# Side-chain substitutions in a minibinder against a nitrate/nitrite sensor kinase

The binder covered a long helical surface on the nitrate/nitrite two-component sensor kinase of Enterobacteriaceae, where leucine, methionine, alanine and tryptophan lay among charged side chains, many of them arginines. The second helix of the 79-residue minibinder ran along this surface, and its first helix met one end.

Target sequence: MLATLPQGRHLSHDQQQLVDTLVEQLTATLALDRHQERQQQLIVMEERATIARELHDSIAQSLSCMKMQVSCLQMQGDALPESSRELLSQIRNELNASWVQLRELLTTFRLQLTEPGLRPALEASCEEYSAKFGFPVKLDYQLPPRLVPSHQAIHLLQIAREALSNASNIRKRVRSW

Starting binder sequence: SGPVKRRILAKIAYYRQHIADLKAKKRALLRKKARLIRQGAGDPGIKDAIGLTNVAIEIVDHYLELAREYLEINQTLLQ

Co-folded model of the target and the binder:
């Protein structure tokens, strides 16, 4: 079938067949290029995940050693001066906060792998915290797609996740419904 | 890329086994805690042993959280 263009132009059968062939070749070339780009991104991201794991394992080992040492000291109880007991409690709180931060960095890294746009990452975070709270966390996102640059999206995602984490900590003191 | 995918699959298998090992360690610590409680939680030496066992359980739980994140990271890389 010869297509009638809005400009009233008509293509011969041979011209239409050539156009169709060129479009198919360009489409295949673009698909291969996108596949190669995805493969290169996978290599880079897998390497970054390996490096992140090695760094986080070292930090986790240090945190666990320090938590055990602090706990052993705290078991001395009233044999320690009150100022020492207070400092140990503060150090334990900082260790627990460091474990939360370590996990949140990994969660943020994982979310960036799947959905580089801000909206999908926020939706994933809301689903995660809905499961933790036991009731739905709703996302009200009214920004146009890709309005927020990737650099700013990472910061906004980190801020949103910190707010949800803080709400989760408050919920630990209140019985969930 | 075949070699990268094989490394990712190997990491997934590793973390699934690591999670299973951590769960087994947690179960062993919970059994130890139960035994210590039966021996006499009021005895100061046993009370200290229960406290140390509780800290070990907390640390294993921290490692379980991290291992689950690493597993999900590698599963995401295959999608």

All structures and changes in binding described here were predicted by computation, not measured. Each trial made substitutions in the working design, the best binder up to that point, and was compared with it. Residues belong to the binder unless identified as the target's.

## The second helix

Trial 1 assessed tryptophan in place of Tyr70, and predicted binding was stronger than that of the starting design. The tyrosine had rested against target Arg53 and Leu106, hydrogen-bonding to the arginine's backbone. Tryptophan gave up that bond but kept both neighbours and also reached target Ala49, Ala52 and His56. The broader coverage by its larger ring probably outweighed the lost bond. Trp70 was carried forward.

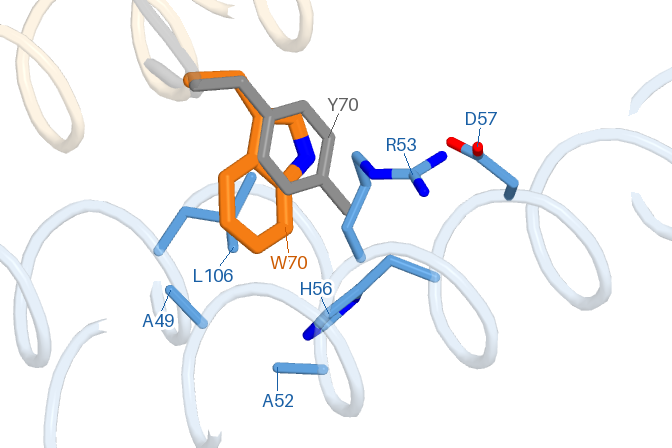
Tryptophan in place of Tyr70 near target Ala49, Ala52, Arg53, His56 and Leu106, with the old side chain gray, the new one orange and target residues blue. Throughout, dashed lines are the polar contacts of just the one model drawn; the text follows the consensus of the predictions, so the two can differ.

In trial 2, proline in place of Glu72 and valine in place of Leu77 appeared to leave predicted affinity far lower. Glu72 had formed a salt bridge with target Arg110, and Leu77 had lain against target Met45 and Leu113. The variant could not be placed reliably on the target. Proline may have disrupted the helix, although the shorter valine could also have contributed. Neither was kept.

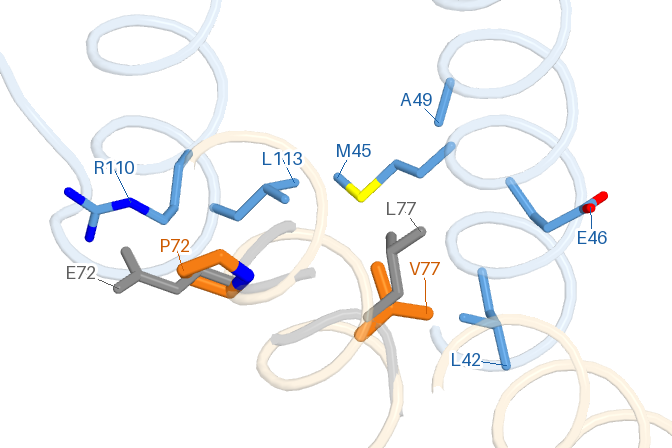
Proline in place of Glu72 and valine in place of Leu77, overlaid on the earlier pose near target Met45, Arg110 and Leu113.

Trial 3 put threonine in place of Val55 and phenylalanine in place of Leu66. Predicted affinity was maintained. Threonine retained valine's contacts with target Met68 and Ser71, hydrogen-bonded to that serine and reached target Lys67. Phenylalanine kept leucine's packing against target Trp99, Leu102 and Arg103 and extended to target His56, Ala60 and Leu106. The added contacts brought no evident net benefit, and the working design stood.

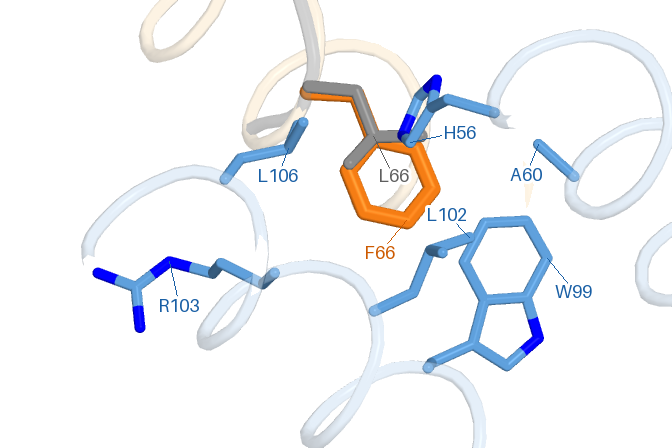
Phenylalanine in place of Leu66, among target His56, Ala60, Trp99, Leu102, Arg103 and Leu106.

For arginine in place of Glu72, in trial 4, computed binding was steady. The salt bridge to target Arg110 gave way to simple packing against that residue. Tolerance of a charge reversal suggested that the bridge contributed little. The substitution was not adopted.

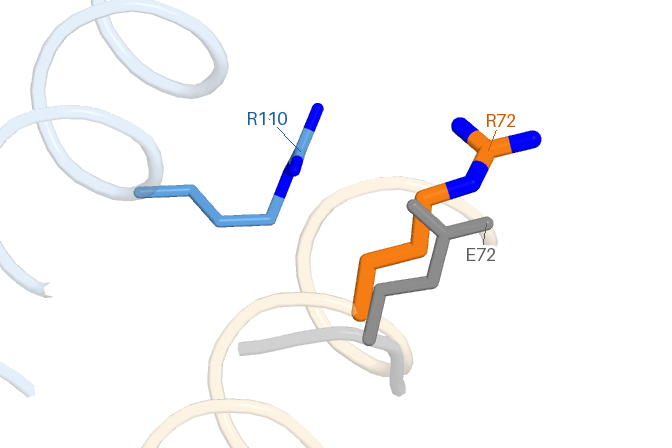
Arginine in place of Glu72, beside target Arg110.

Trial 5 examined isoleucine in place of Leu66, and modelled binding was weaker than that of the working design. Isoleucine still met target Trp99 and gained target His56, but lost target Leu102 and Arg103. The two side chains are the same size, so shape was the likely cause: isoleucine branches at the beta carbon, next to the backbone, whereas leucine and phenylalanine branch farther out. Leu66 stayed.

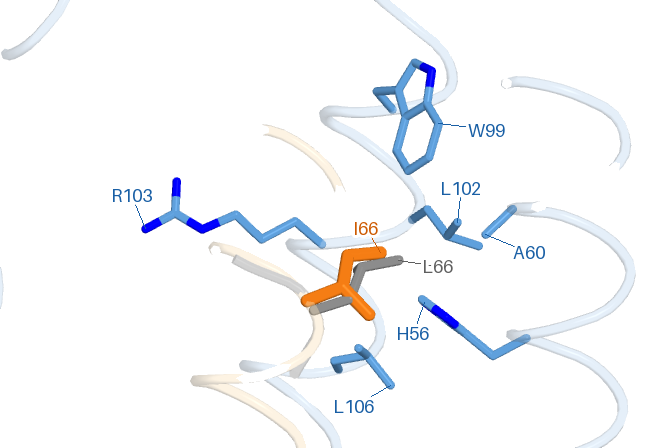
Isoleucine in place of Leu66, with target His56, Trp99, Leu102 and Arg103.

## The first helix and the middle of the interface

In trial 6, serine in place of Lys11 seemed to leave predicted affinity where it was. Lysine had made a salt bridge with target Glu46 and a hydrogen bond with target Thr50, while the short serine made no lasting contact. Those polar links appeared dispensable, though new packing elsewhere, of Leu66 on target His56 and Thr76 on target Arg110, may have compensated. The working design kept Lys11.

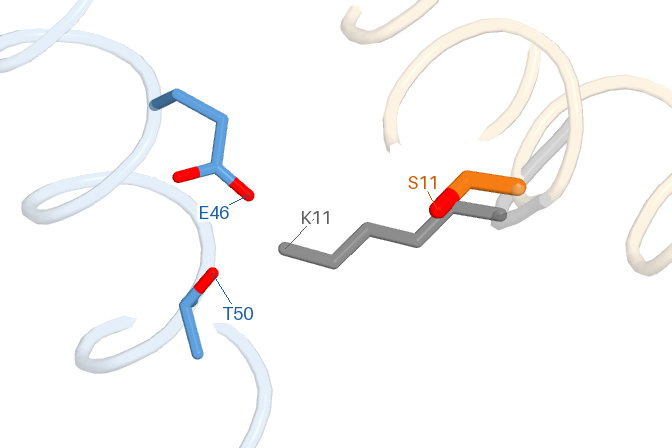
Serine in place of Lys11, near target Glu46 and Thr50.

Trial 7 introduced alanine in place of Arg7 and phenylalanine in place of Tyr63. Predicted affinity worsened. Alanine gave up the salt bridge to target Glu46. Phenylalanine preserved the ring's packing against target Ala60, Ser64 and Trp99 but, lacking a hydroxyl, lost the hydrogen bond to the backbone of target Ala60. Either loss could have been responsible, and both substitutions were dropped.

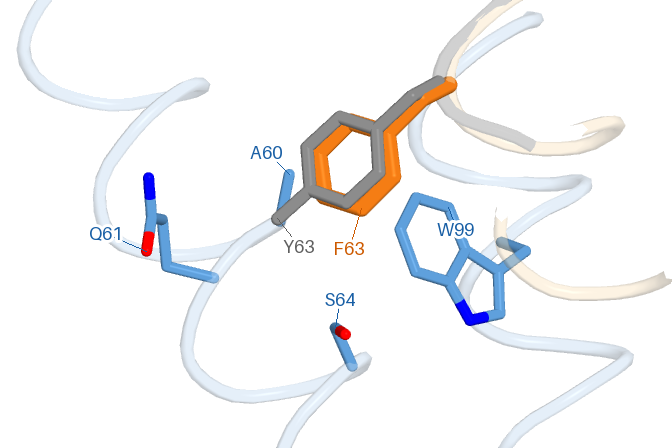
Phenylalanine in place of Tyr63, with target Ala60, Gln61, Ser64 and Trp99.

For tyrosine in place of His62 and glutamate in place of Leu66, in trial 8, computed binding was far lower. His62 had hydrogen-bonded to target Lys67, and both original residues had leaned on target Trp99. No dependable bound arrangement emerged. Burying a carboxylate in leucine's largely nonpolar site was a plausible penalty, but it could not be separated from the effect of the larger ring at position 62. The pair was discarded.

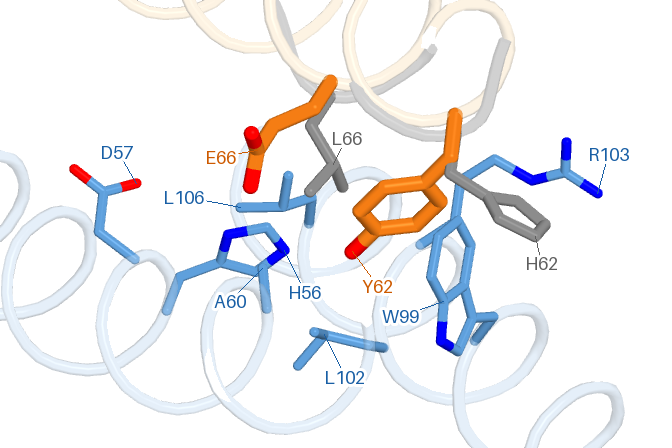
Tyrosine in place of His62 and glutamate in place of Leu66, near target His56, Trp99, Leu102 and Arg103.

Trial 9 assessed tryptophan in place of Tyr15 with methionine in place of Ile73, and predicted binding was much weaker than that of the working design. Tyr15 had touched target Arg53, while Ile73 had nestled among target Leu106, Phe109 and Arg110. The variant's position on the target was uncertain, so its contacts could not show whether the bulkier ring or the more flexible methionine fitted poorly. Neither was retained.

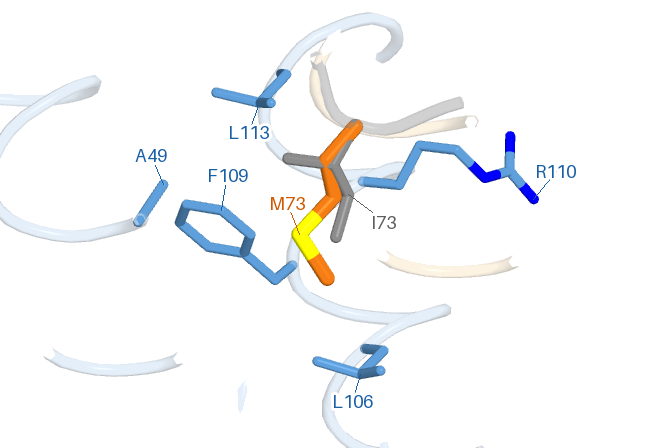
Methionine in place of Ile73, superimposed on the earlier pose beside target Leu106, Phe109 and Arg110.

## Polar borders and the face around target Trp99

In trial 10, asparagine in place of Asp48 and aspartate in place of Glu65 appeared to leave predicted affinity higher. Asp48 had only grazed target Met75, whereas the neutral asparagine settled against it, perhaps suiting a nonpolar neighbour better. Asp65 kept glutamate's packing and salt bridge with target Arg103 on a shorter side chain. Elsewhere, Gln79 gained a backbone hydrogen bond with target Arg38. Neither substitution could be credited alone, and both entered the working design.

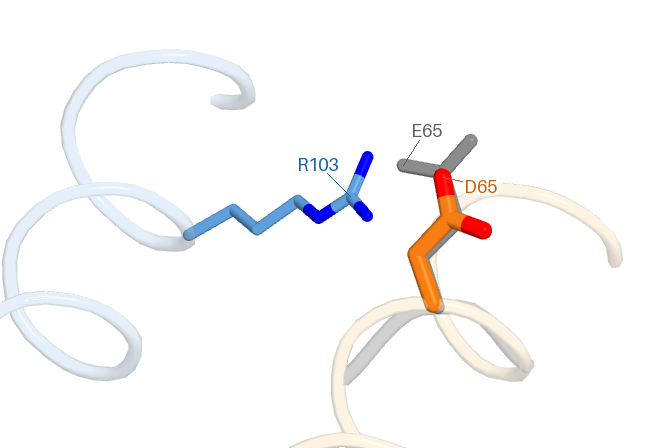
Aspartate in place of Glu65, beside target Arg103.

Trial 11 put arginine in place of Lys5. Predicted affinity was essentially unchanged. Neither side chain held a persistent contact with the target, and the exchange preserved the positive charge, which probably explained the lack of effect. Lys5 remained.

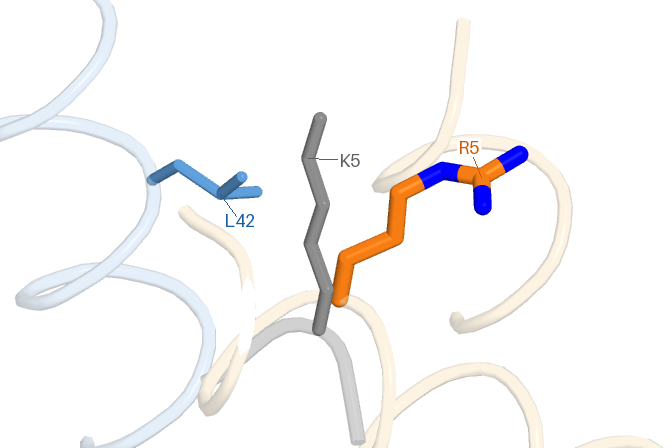
Arginine in place of Lys5, shown with target Leu42.

For valine in place of Leu66 and glutamine in place of Glu69, in trial 12, modelled binding was far lower. Valine traded target Trp99, Leu102 and Arg103 for target His56 and Leu106. Glutamine still met target Leu106 but lost glutamate's hydrogen bond to target Thr107 and salt bridge to target Arg110. Farther along, Tyr63 parted from target Trp99, and His62 lost its bond to target Lys67. The result fitted a cost of beta branching at position 66, possibly compounded by the missing charge, and the pair was rejected.

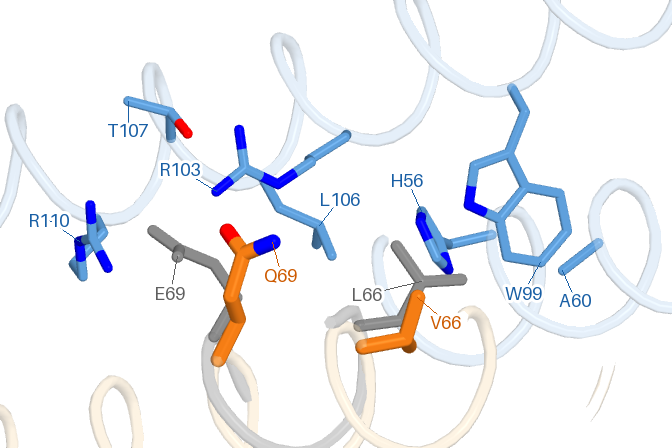
Valine in place of Leu66 and glutamine in place of Glu69, with target His56, Trp99, Leu106, Thr107 and Arg110.

Trial 13 examined glutamine in place of Tyr63, and predicted binding was weaker than that of the working design. Tyrosine had lain across target Ala60, Ser64 and Trp99 and hydrogen-bonded to the alanine's backbone. Glutamine merely brushed target Ser64, and Asn48 lost its contact with target Met75. A flexible amide apparently could not replace a ring that both covered surface and positioned a hydroxyl. Tyr63 was kept.

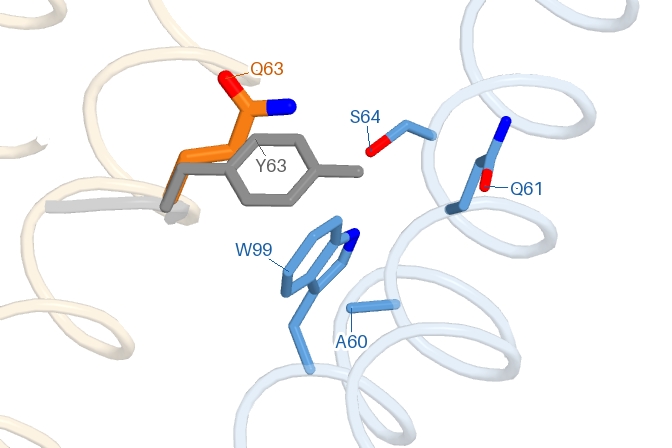
Glutamine in place of Tyr63, near target Ala60, Ser64 and Trp99.

## The two ends of the interface

In trial 14, threonine in place of Val55 and leucine in place of Glu72 seemed to leave predicted affinity higher. Threonine kept valine's packing on target Met68 and Ser71, added target Lys67, and hydrogen-bonded to target Ser71 and Arg92. Leucine lay against target Arg110 without the former salt bridge, and Asp65 lost its bridge to target Arg103. The new hydroxyl, a nonpolar partner for the arginine's hydrocarbon stem, or both may have helped; Thr55 had given no net gain alongside Phe66 in trial 3. Thr55 and Leu72 were carried forward.

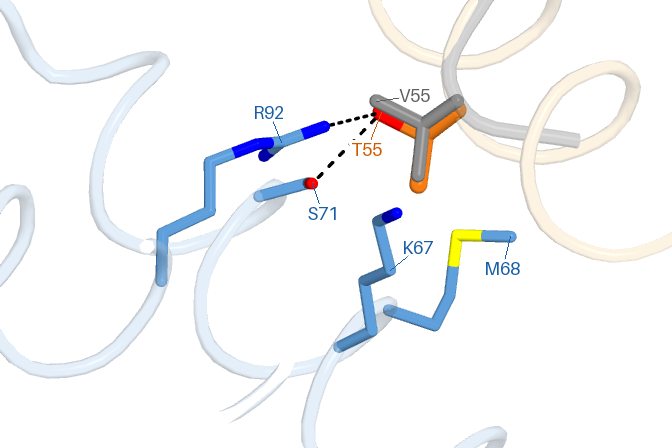
Threonine in place of Val55, among target Lys67, Met68, Ser71 and Arg92.

Trial 15 introduced isoleucine in place of Leu52 and aspartate in place of Leu77. Predicted affinity worsened greatly. Isoleucine held target Met75 but lost target Ser71. Aspartate lost leucine's contact with target Met45 and scarcely reached target Leu113, while Val4 and Ile8 shed some of their packing nearby. A short, charged side chain was probably ill suited to this hydrophobic patch, though its share of the decline was not isolated. Both substitutions were set aside.

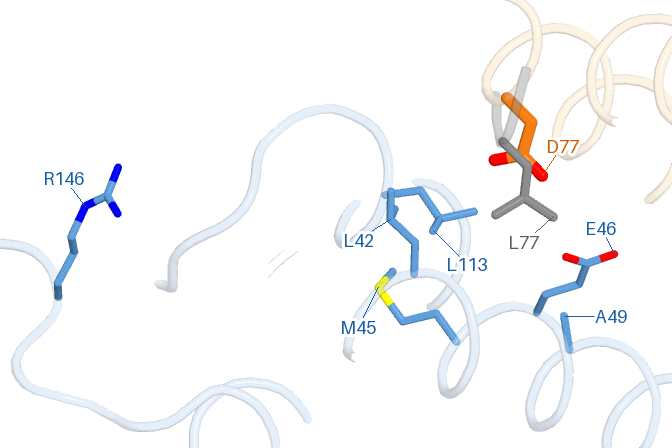
Aspartate in place of Leu77, near target Leu42, Met45, Glu46 and Leu113.

For asparagine in place of Arg7 and tryptophan in place of Thr55, in trial 16, computed binding was much lower. The substitutions removed the charge that had paired with target Glu46 and the hydroxyl that had bonded to target Ser71 and Arg92. The complex could not be modelled with confidence, so crowding by tryptophan, in a site that had accepted valine and threonine, remained only a possibility. The working design was unchanged.

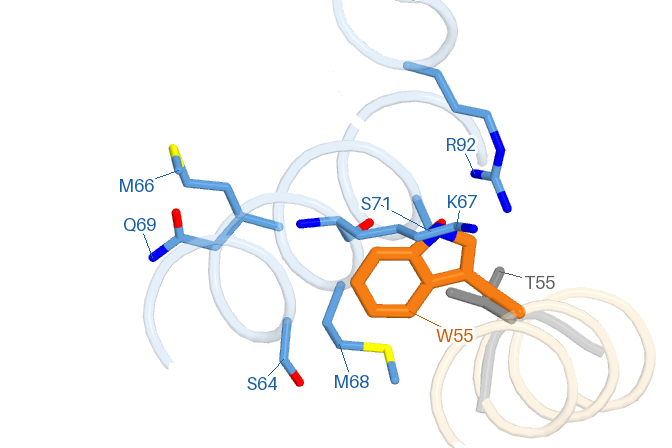
Tryptophan in place of Thr55, laid over the earlier pose near target Lys67, Met68, Ser71 and Arg92.

Trial 17 assessed tyrosine in place of Arg7, and predicted binding was weaker than that of the working design. Tyrosine touched target Glu46 but could not reproduce the salt bridge. Lys11 also lost its links to target Glu46 and Thr50 and sat near the like-charged target Arg53. Leaving the target's glutamate without either positive partner probably cost more than removing Lys11 alone had. Arg7 was retained.

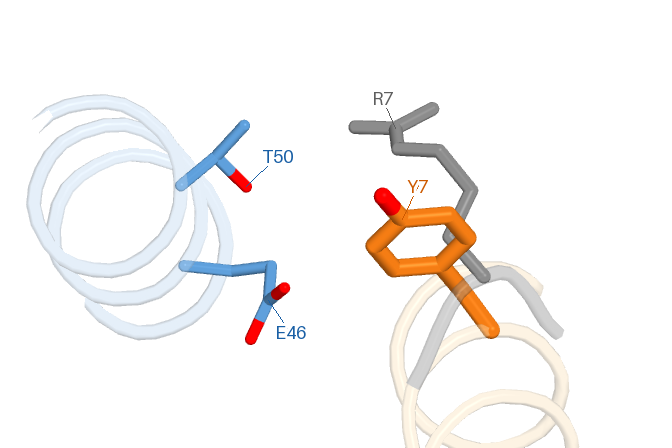
Tyrosine in place of Arg7, with target Glu46 and Thr50.

## The whole interface

The best design overall came from trial 14, and its predicted binding was far stronger than that of the start. It carried Asn48, Thr55, Asp65, Trp70 and Leu72, and its interface was modelled with confidence.

Final binder sequence: SGPVKRRILAKIAYYRQHIADLKAKKRALLRKKARLIRQGAGDPGIKNAIGLTNTAIEIVDHYLDLAREWLLINQTLLQ

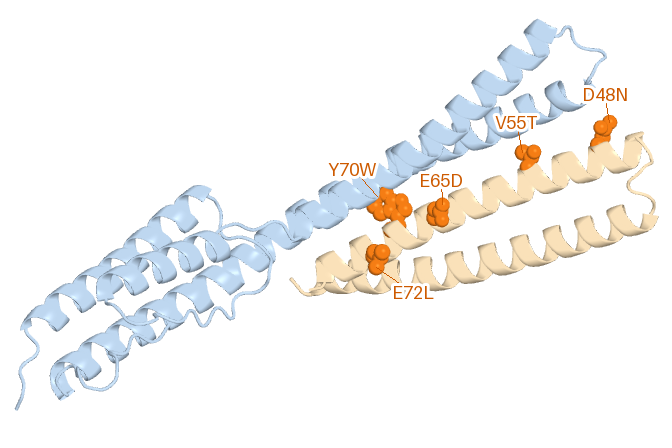
The final complex, with the target pale blue, the binder pale orange and the side chains that differ from the start as orange spheres.

The predictions favored a hydrophobic stripe along the second helix. Single substitutions supported tryptophan at position 70 against target Ala49 to His56, tyrosine at 63 over target Ala60, and leucine at 66 beside target Trp99 and Leu102. Paired substitutions pointed less directly to isoleucine at 73 and leucine at 77.

Around this stripe, the predictions favored arginine at position 7 facing target Glu46 and, on paired evidence, glutamate at 69 and the small, hydrogen-bonding threonine at 55 together with leucine at 72. Asparagine at 48 and aspartate at 65 were likewise favored as a pair, while positions 5 and 11 tolerated the changes tried. The models argued against beta branching at 66 and against losing the ring at 63 or the charge at 7. More tentatively, they disfavored acidic residues at 66 or 77, a bulky ring at 55 and proline within the second helix.